# Reading a minibinder interface, one mutation at a time

The target is a methyltransferase family protein from Halobacteria.

Target sequence: MAAETAPTVLDVGCGANKRDPGAIGLDLRAYADVDVVADLDSATGLPFEANRFDEVLAYSVLEHVRDLPQTMAELHRIATPGGTIRGKVPHWRDRNAYVDPTHEQLFDERTFDFWDPTTEHGAMEYFDVEFRVRRARRIRRVQFWKSRPIAFELEVVK

Starting binder sequence: MRKIIHTKRDDRKFELEASDEIEAYLEEAVKILRARGKEYDDEDLAYNAVDFNEENPTGKLEQI

Backbone model:
Amino acid sequence: MAAETAPTVLDVGCGANKRDPGAIGLDLRAYADVDVVADLDSATGLPFEANRFDEVLAYSVLEHVRDLPQTMAELHRIATPGGTIRGKVPHWRDRNAYVDPTHEQLFDERTFDFWDPTTEHGAMEYFDVEFRVRRARRIRRVQFWKSRPIAFELEVVK
Amino acid sequence: MRKIIHTKRDDRKFELEASDEIEAYLEEAVKILRARGKEYDDEDLAYNAVDFNEENPTGKLEQI
Repeated sequence: MAAETAPTVLDVGCGANKRDPGAIGLDLRAYADVDVVADLDSATGLPFEANRFDEVLAYSVLEHVRDLPQTMAELHRIATPGGTIRGKVPHWRDRNAYVDPTHEQLFDERTFDFWDPTTEHGAMEYFDVEFRVRRARRIRRVQFWKSRPIAFELEVVK
Repeated sequence: MRKIIHTKRDDRKFELEASDEIEAYLEEAVKILRARGKEYDDEDLAYNAVDFNEENPTGKLEQI
């Protein structure tokens, strides 16, 4: 290991511009800011060890994955205990959710509750990995007819 | 006096110099949101500031 601390933030779906300049940037395509080219839908998982990242940024990316439960489990694996998954997804009421042909699923403020056993939906225990939903709500905008994505923040419980 | 508001919106970062006009608009936006029964945070205000600037271009919103 080098004498310097390795980055502890992962930006998944970072595109050409990482949200955090100190993060490792991950994307399916090799844009300028991408440090690791990888596919969230890969059957072999992401190329990181478990418990690697204190924070995972997932802005406008989870709506594109084909297997959301698999992706959530993989993000859970690579994040540290008590780590944070933070991001945004389109809300099912927004036109943006329907016009983009690359979207694979719709989201509601309660979607992430299914991974949080302290909630009504999470108590059904569909999934083996646990998050705590710290925030999952739409952006509040005076121009309410414009897109209002869900901003979410999940704590990794393990 | 100008303020710099760092904001993230739609996978973009903006550095916004708040003017008296933007601040006045944001005060009105807060009243409207409260009347709708909504709490708000800095990210909400950033969306509203960008909306205002797009409708009333002042040259003070810069993507970084």

All structures and binding outcomes here are computational predictions, and none has been measured.

## 1. E43Q

What happens when E43Q turns an acid into an amide in the binder's second helix?

Result: The mutant is expected to be a far weaker binder. E43 forms a salt bridge with target K88 and rests against target I139, whereas the mutant has no reliable predicted placement. Glutamine is nearly the same size, so the lost charge is the likely cause.

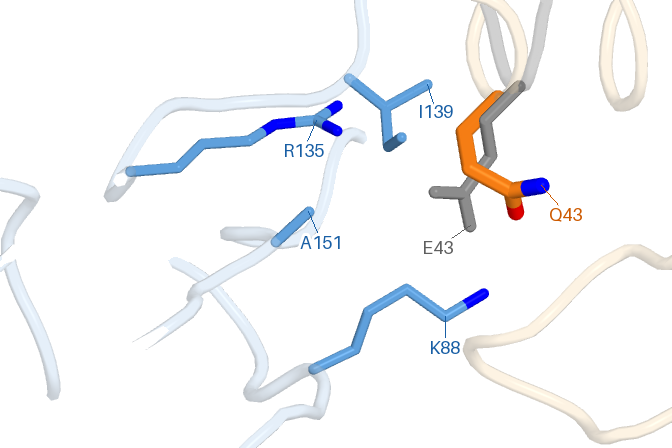
E43Q overlaid on the earlier pose, with the old side chain gray, the new one orange, and target K88, R135, I139 and A151 blue. Each close-up shows one of several predicted models, with close polar atoms joined by dashes; the discussion ignores those that don't recur across predictions.

## 2. E55D

What does E55D, a shorter acid farther along that helix, do?

Result: Predicted binding is about the same. Either acid hydrogen-bonds to target Q143, so the contact seems to tolerate both lengths. The starting sequence remains the working design.

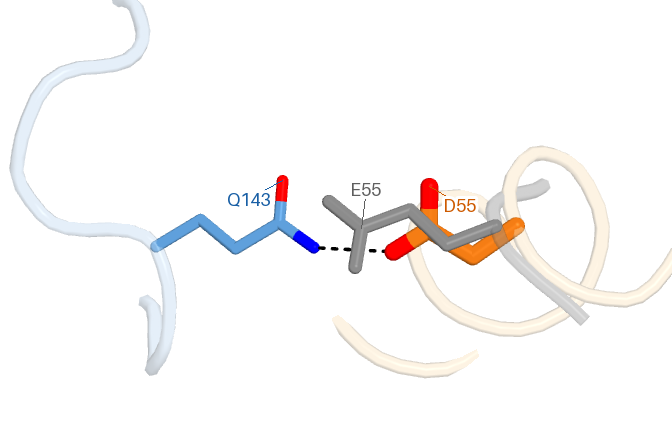
E55D beside target Q143.

## 3. K38E

How does K38E, a charge reversal in the loop between the binder's helices, fare?

Result: It is strongly favored by the calculation and becomes the working design. Glutamate lies against target R140, as lysine did, and adds a salt bridge to target R148. Binder D51 also gains packing against target K146. Among these arginines, the swap plausibly turns repulsion into attraction.

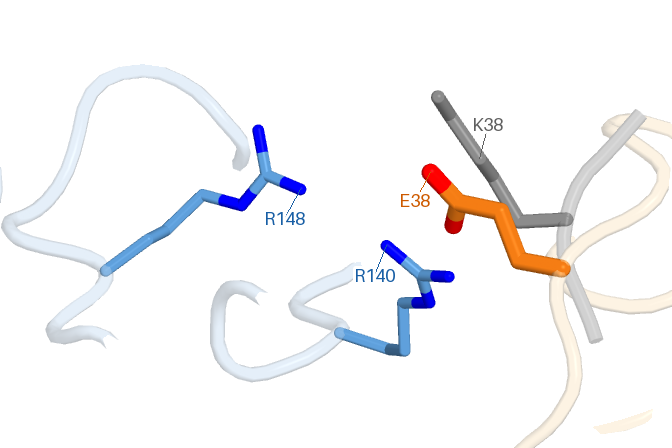
K38E with target R140 and R148.

## 4. R36Y

What if R36Y puts an aromatic ring in the first helix?

Result: This is a much poorer predicted binder. R36 hydrogen-bonds to the target backbone at R141 and V142 and packs against V142. With tyrosine, the modelled complex becomes uncertain, perhaps because a rigid ring cannot reproduce arginine's flexible reach and multiple hydrogen-bond donors.

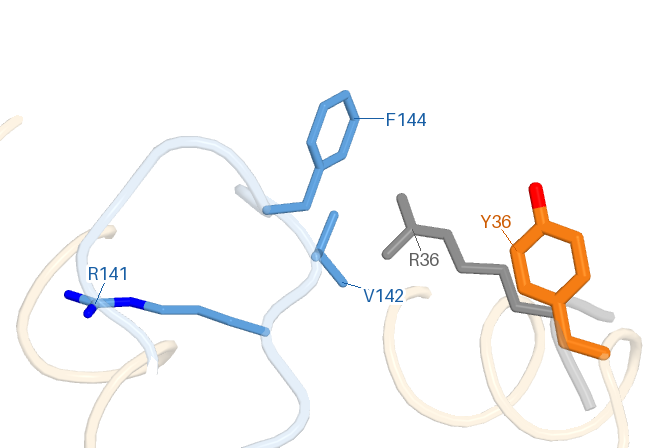
R36Y overlaid on the earlier pose, near target R141, V142 and F144.

## 5. D44Q

How does the second helix respond to D44Q?

Result: The calculation strongly disfavors it, yielding no dependable pose. D44 pairs with target R137, packs against target R140 and hydrogen-bonds to its backbone. Glutamine is both neutral and longer, and either difference could upset that arrangement.

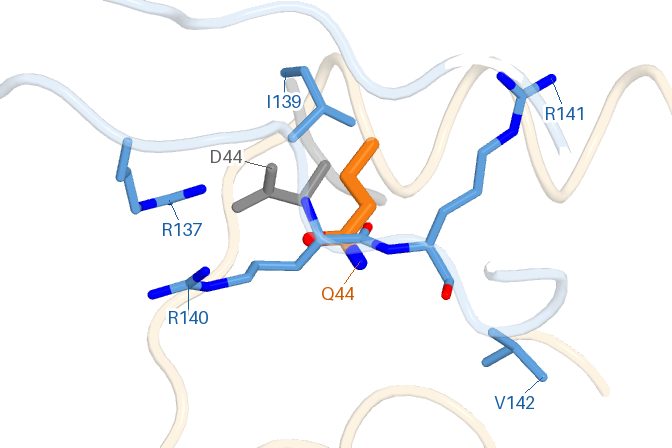
D44Q overlaid on the earlier pose, with target R137 and I139 through V142.

## 6. D51I

What follows when D51I places a branched hydrophobic residue in the second helix?

Result: A far weaker binder is expected. D51 forms salt bridges with target R141 and K146 and packs against target Q143 and K146. Isoleucine cannot balance those charges, which may explain why the mutant cannot be placed with confidence.

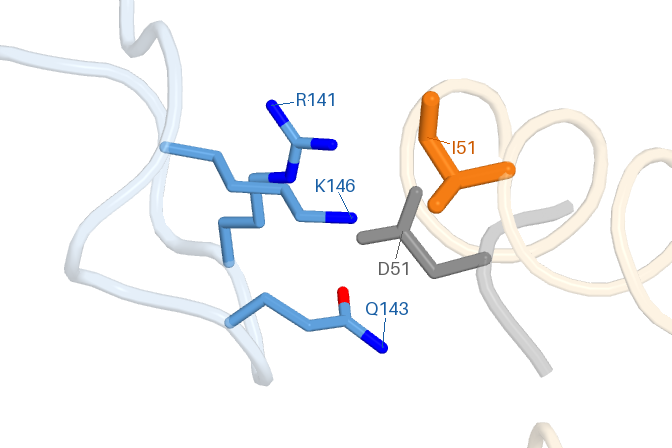
D51I with target R141, Q143 and K146.

## 7. Y40D

What is the effect of Y40D, another acid in the loop between the helices?

Result: The mutant is a much poorer predicted binder, with an uncertain pose. Y40 only grazes target R137, so direct contacts do not explain this. Its ring may help hold the binder's own loop in shape.

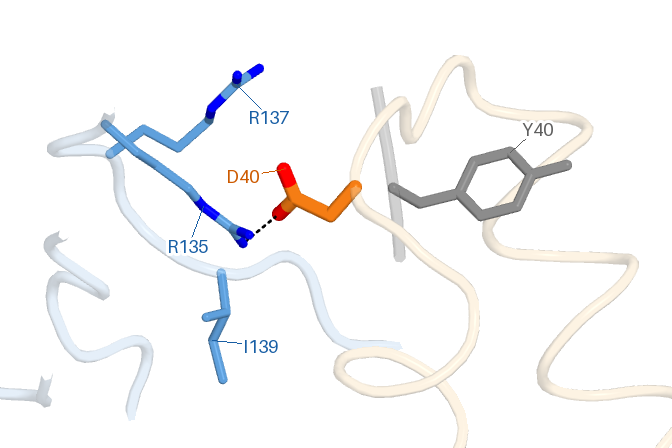
Y40D near target R135, R137 and I139.

## 8. R36F

How does R36F, a ring without a hydroxyl, behave in the first helix?

Result: It is heavily disfavored by the calculation. Phenylalanine makes no consistent target contact, and binder E38 stops packing against target R140. Both aromatic replacements point to the value of arginine's hydrogen bonds to the target backbone at R141 and V142.

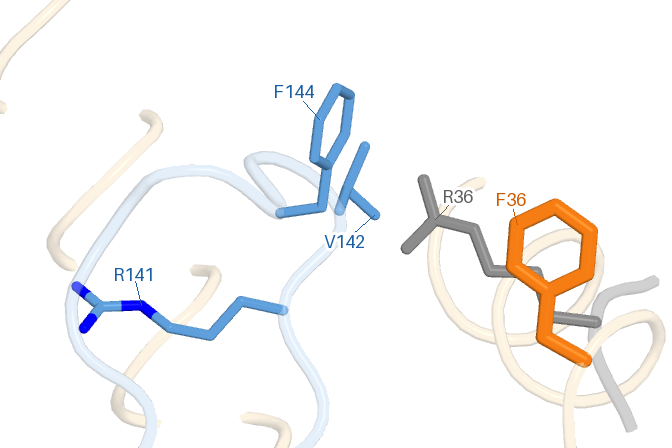
R36F beside target R141, V142 and F144.

## 9. D41E

What changes when D41E lengthens an acid just before the second helix?

Result: The mutant is expected to be a weaker binder. The salt bridges to target R135 and R137 survive, and new contacts appear, including one between binder E43 and target R135. However, binder Y47 loses its hydrogen bond to target K88. The extra length may shift the surrounding fit enough to outweigh the gains.

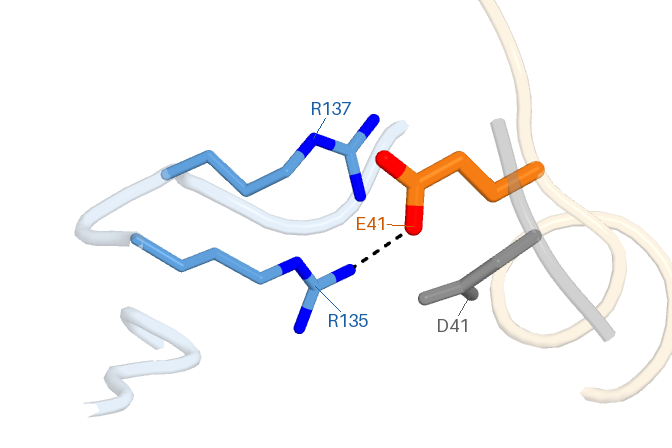
D41E with target R135 and R137.

## 10. R9D

What comes of R9D, a charge reversal in the loop joining the first two strands?

Result: This is a better predicted binder, and R9D joins K38E in the working design. R9 sits close to the similarly charged target R141. D9 instead hydrogen-bonds to target S147, packs against target P149 and uses its backbone to hydrogen-bond to target S60. Reduced repulsion and the new contacts probably both contribute.

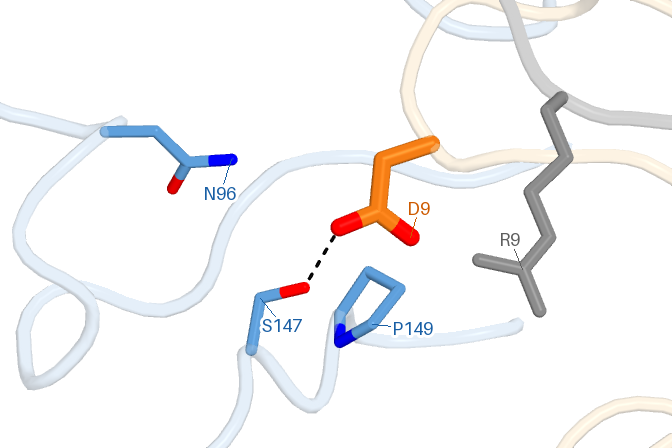
R9D with the old binder overlaid on the new pose, near target N96, S147 and P149.

## 11. E39W

How does the loop between the helices respond to E39W?

Result: The calculation strongly disfavors the mutation. The hydrogen bond from this residue's backbone to target R140 persists, and binder E43 gains a salt bridge to target R135, so the contacts leave the drop unexplained. Trading an acid for a bulky ring near a positive surface is one possible cause.

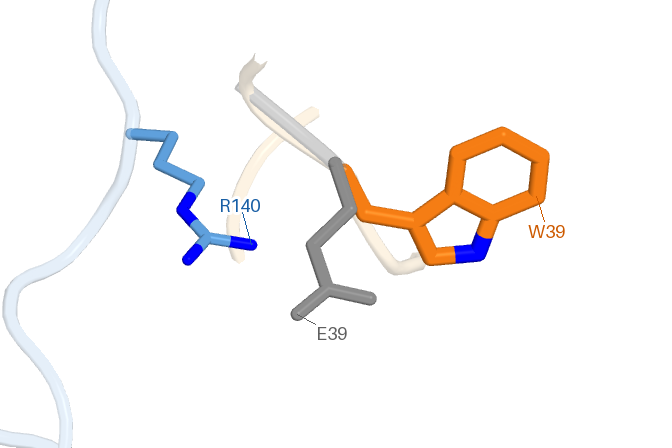
E39W beside target R140.

## 12. D51L

What does D51L, with branching different from isoleucine's, do in the second helix?

Result: It gives a far poorer predicted binder with no trustworthy pose. Leucine cannot replace the salt bridges to target R141 and K146 either, suggesting that this position needs charge more than a particular hydrophobic shape.

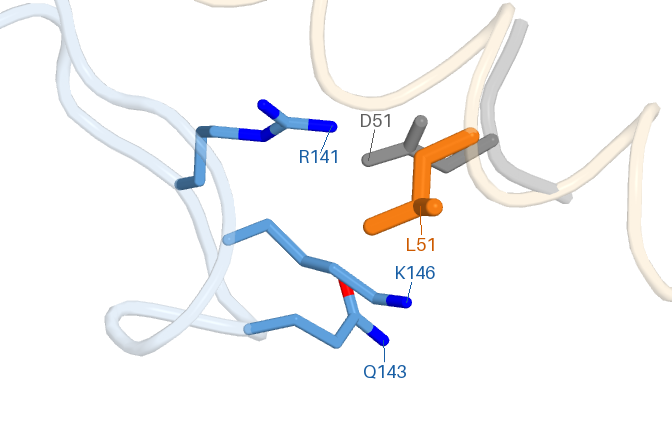
D51L with target R141, Q143 and K146.

## 13. D11G

What happens when D11G removes a side chain from the second strand?

Result: The mutant is expected to be a stronger binder and becomes the working design. The salt bridge to target R19 disappears, and glycine only brushes target R19 and Y59. Nearby, binder T7 leaves R19 to pack against Y59, while the backbone of binder D10 hydrogen-bonds to R19. Binder E43 also pairs with target R135. Glycine's flexibility may let the adjoining loop settle into a fit worth more than the lost bridge.

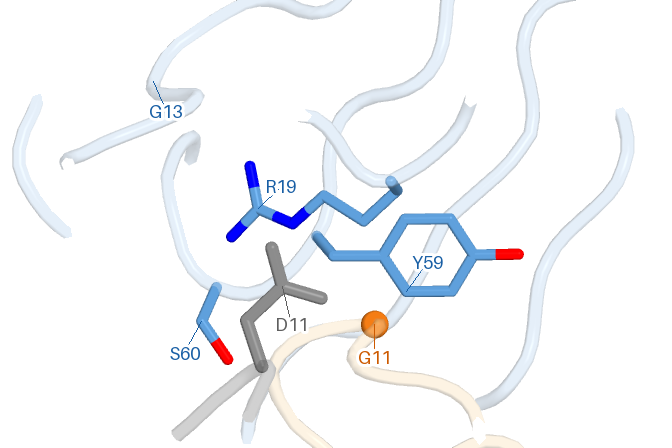
D11G with target G13, R19, Y59 and S60.

## 14. D10Y

What about D10Y, at the neighboring loop position?

Result: A much weaker binder is expected. The backbone hydrogen bond to target R19 is lost, and tyrosine merely skims target Y59 and S60. Binder T7 loses its packing on Y59, and binder D9 its hydrogen bonds to target S60 and S147. The ring appears to disturb the whole loop.

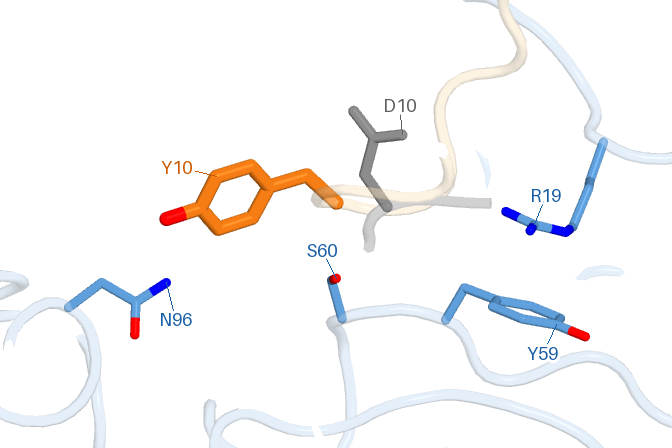
D10Y near target R19, Y59, S60 and N96.

## 15. D51E

How does D51E, keeping the charge but adding length, fare in the second helix?

Result: It is disfavored by the calculation. Glutamate retains the bridges to target R141 and K146 and adds a hydrogen bond to target Q143. Yet binder E54 loses its bridge to K146, and binder L33 its packing against target V142. Alongside the hydrophobic mutants, this suggests that charge preserves the pose while aspartate's shorter reach best suits the surrounding contacts.

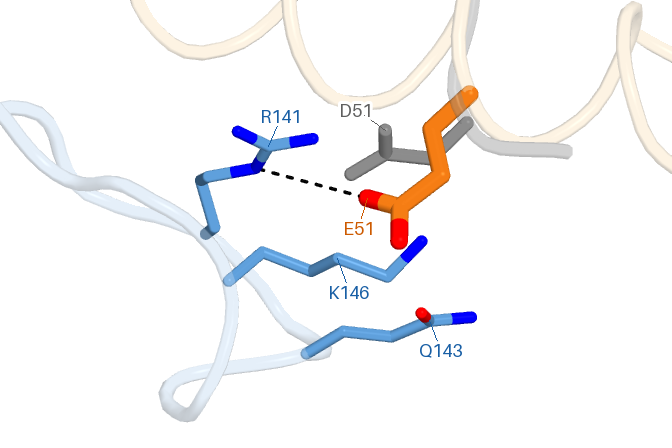
D51E with target R141, Q143 and K146.

## 16. A29Y

What if A29Y enlarges a small residue in the first helix?

Result: The mutant is a much poorer predicted binder. Tyrosine packs against target V142, which alanine scarcely reaches, and binder E38 gains a bridge to target R140. But binder I32 and L33 lose their packing on V142 and R140, respectively, so the ring probably crowds an already fitted patch.

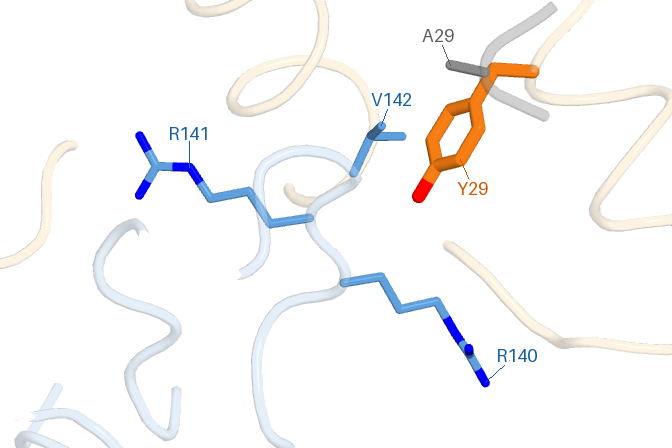
A29Y beside target R140, R141 and V142.

## 17. K60V

What does K60V do in the third strand?

Result: The calculation has no clear preference, and the working design keeps lysine. Neither residue contacts the target consistently, which fits the neutral outcome.

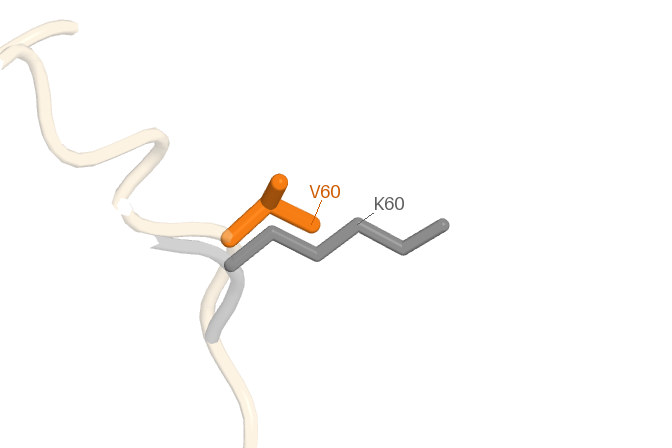
K60V, with no target residue close enough to be drawn.

## 18. N48F

What follows from N48F, an amide-to-ring swap in the second helix?

Result: The mutant is expected to be a far weaker binder. N48 hydrogen-bonds to the target backbone at R140 and V142, whereas phenylalanine only packs along that stretch. Binder L33 and R36 also lose packing against V142, and binder E38 its bridge to target R148. Bulk seems a poor substitute for these directional bonds.

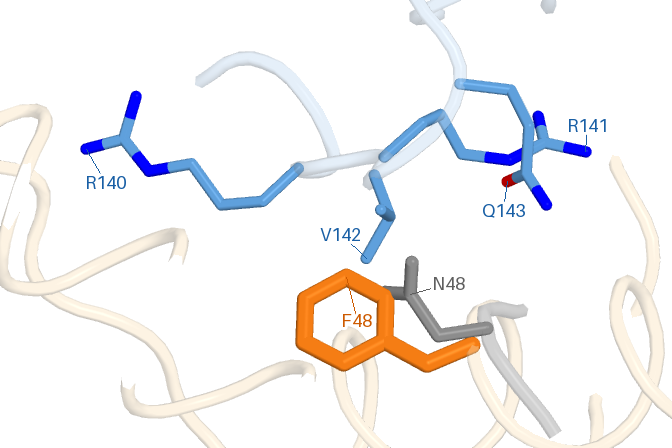
N48F with target R140 through Q143.

## 19. T7E

How does T7E, adding an acid to the first strand, turn out?

Result: It is a roughly equal predicted binder, so T7 stays. Glutamate keeps threonine's packing on target Y59 and backbone hydrogen bond to target K88, adding a hydrogen bond to Y59 and salt bridges to target R86 and K88. The cost of ordering and desolvating a flexible acid may cancel these gains.

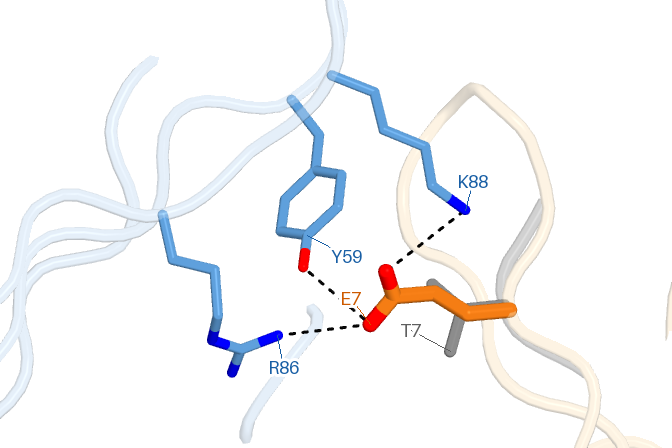
T7E with target Y59, R86 and K88.

## What this target wants from a binder

The best design in the series carries R9D+D11G+K38E. It is a far better predicted binder than the start, with a confidently modelled interface.

Final sequence: MRKIIHTKDDGRKFELEASDEIEAYLEEAVKILRARGEEYDDEDLAYNAVDFNEENPTGKLEQI

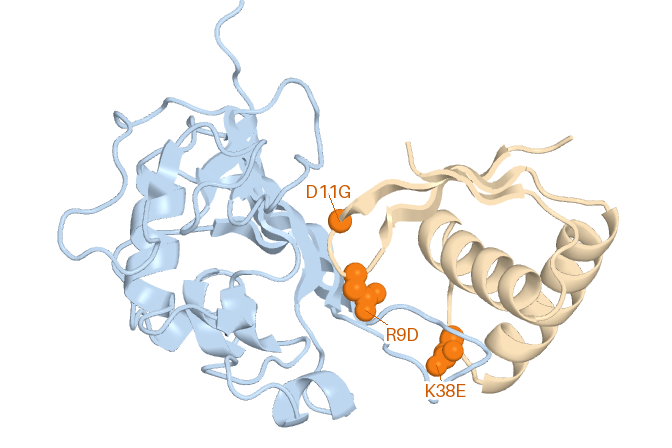
The final complex, with the target pale blue, the binder pale orange and the side chains that differ from the start as orange spheres.

The predictions favor well-placed acids facing the target's arginines and lysines. Binder E38 meets target R148, while binder D41, E43 and D44 engage the target's K88, R135 and R137 cluster. Binder D51 spans target R141 and K146. At binder positions 41 and 51, aspartate is preferred to glutamate.

They also favor hydrogen bonds to the target backbone from R140 to V142, supplied by binder R36, D44 and N48, with hydrophobic support from binder I32, L33 and Y47. Where the binder's first two strands join, the preferred combination is D9, D10 and G11.

The calculations argue against aromatic rings at binder positions 10, 29, 36, 39 and 48, and against neutralizing positions 43, 44 or 51. Acid is not favored everywhere, however: it brings no clear gain at position 7, and at position 40 tyrosine is strongly preferred to aspartate.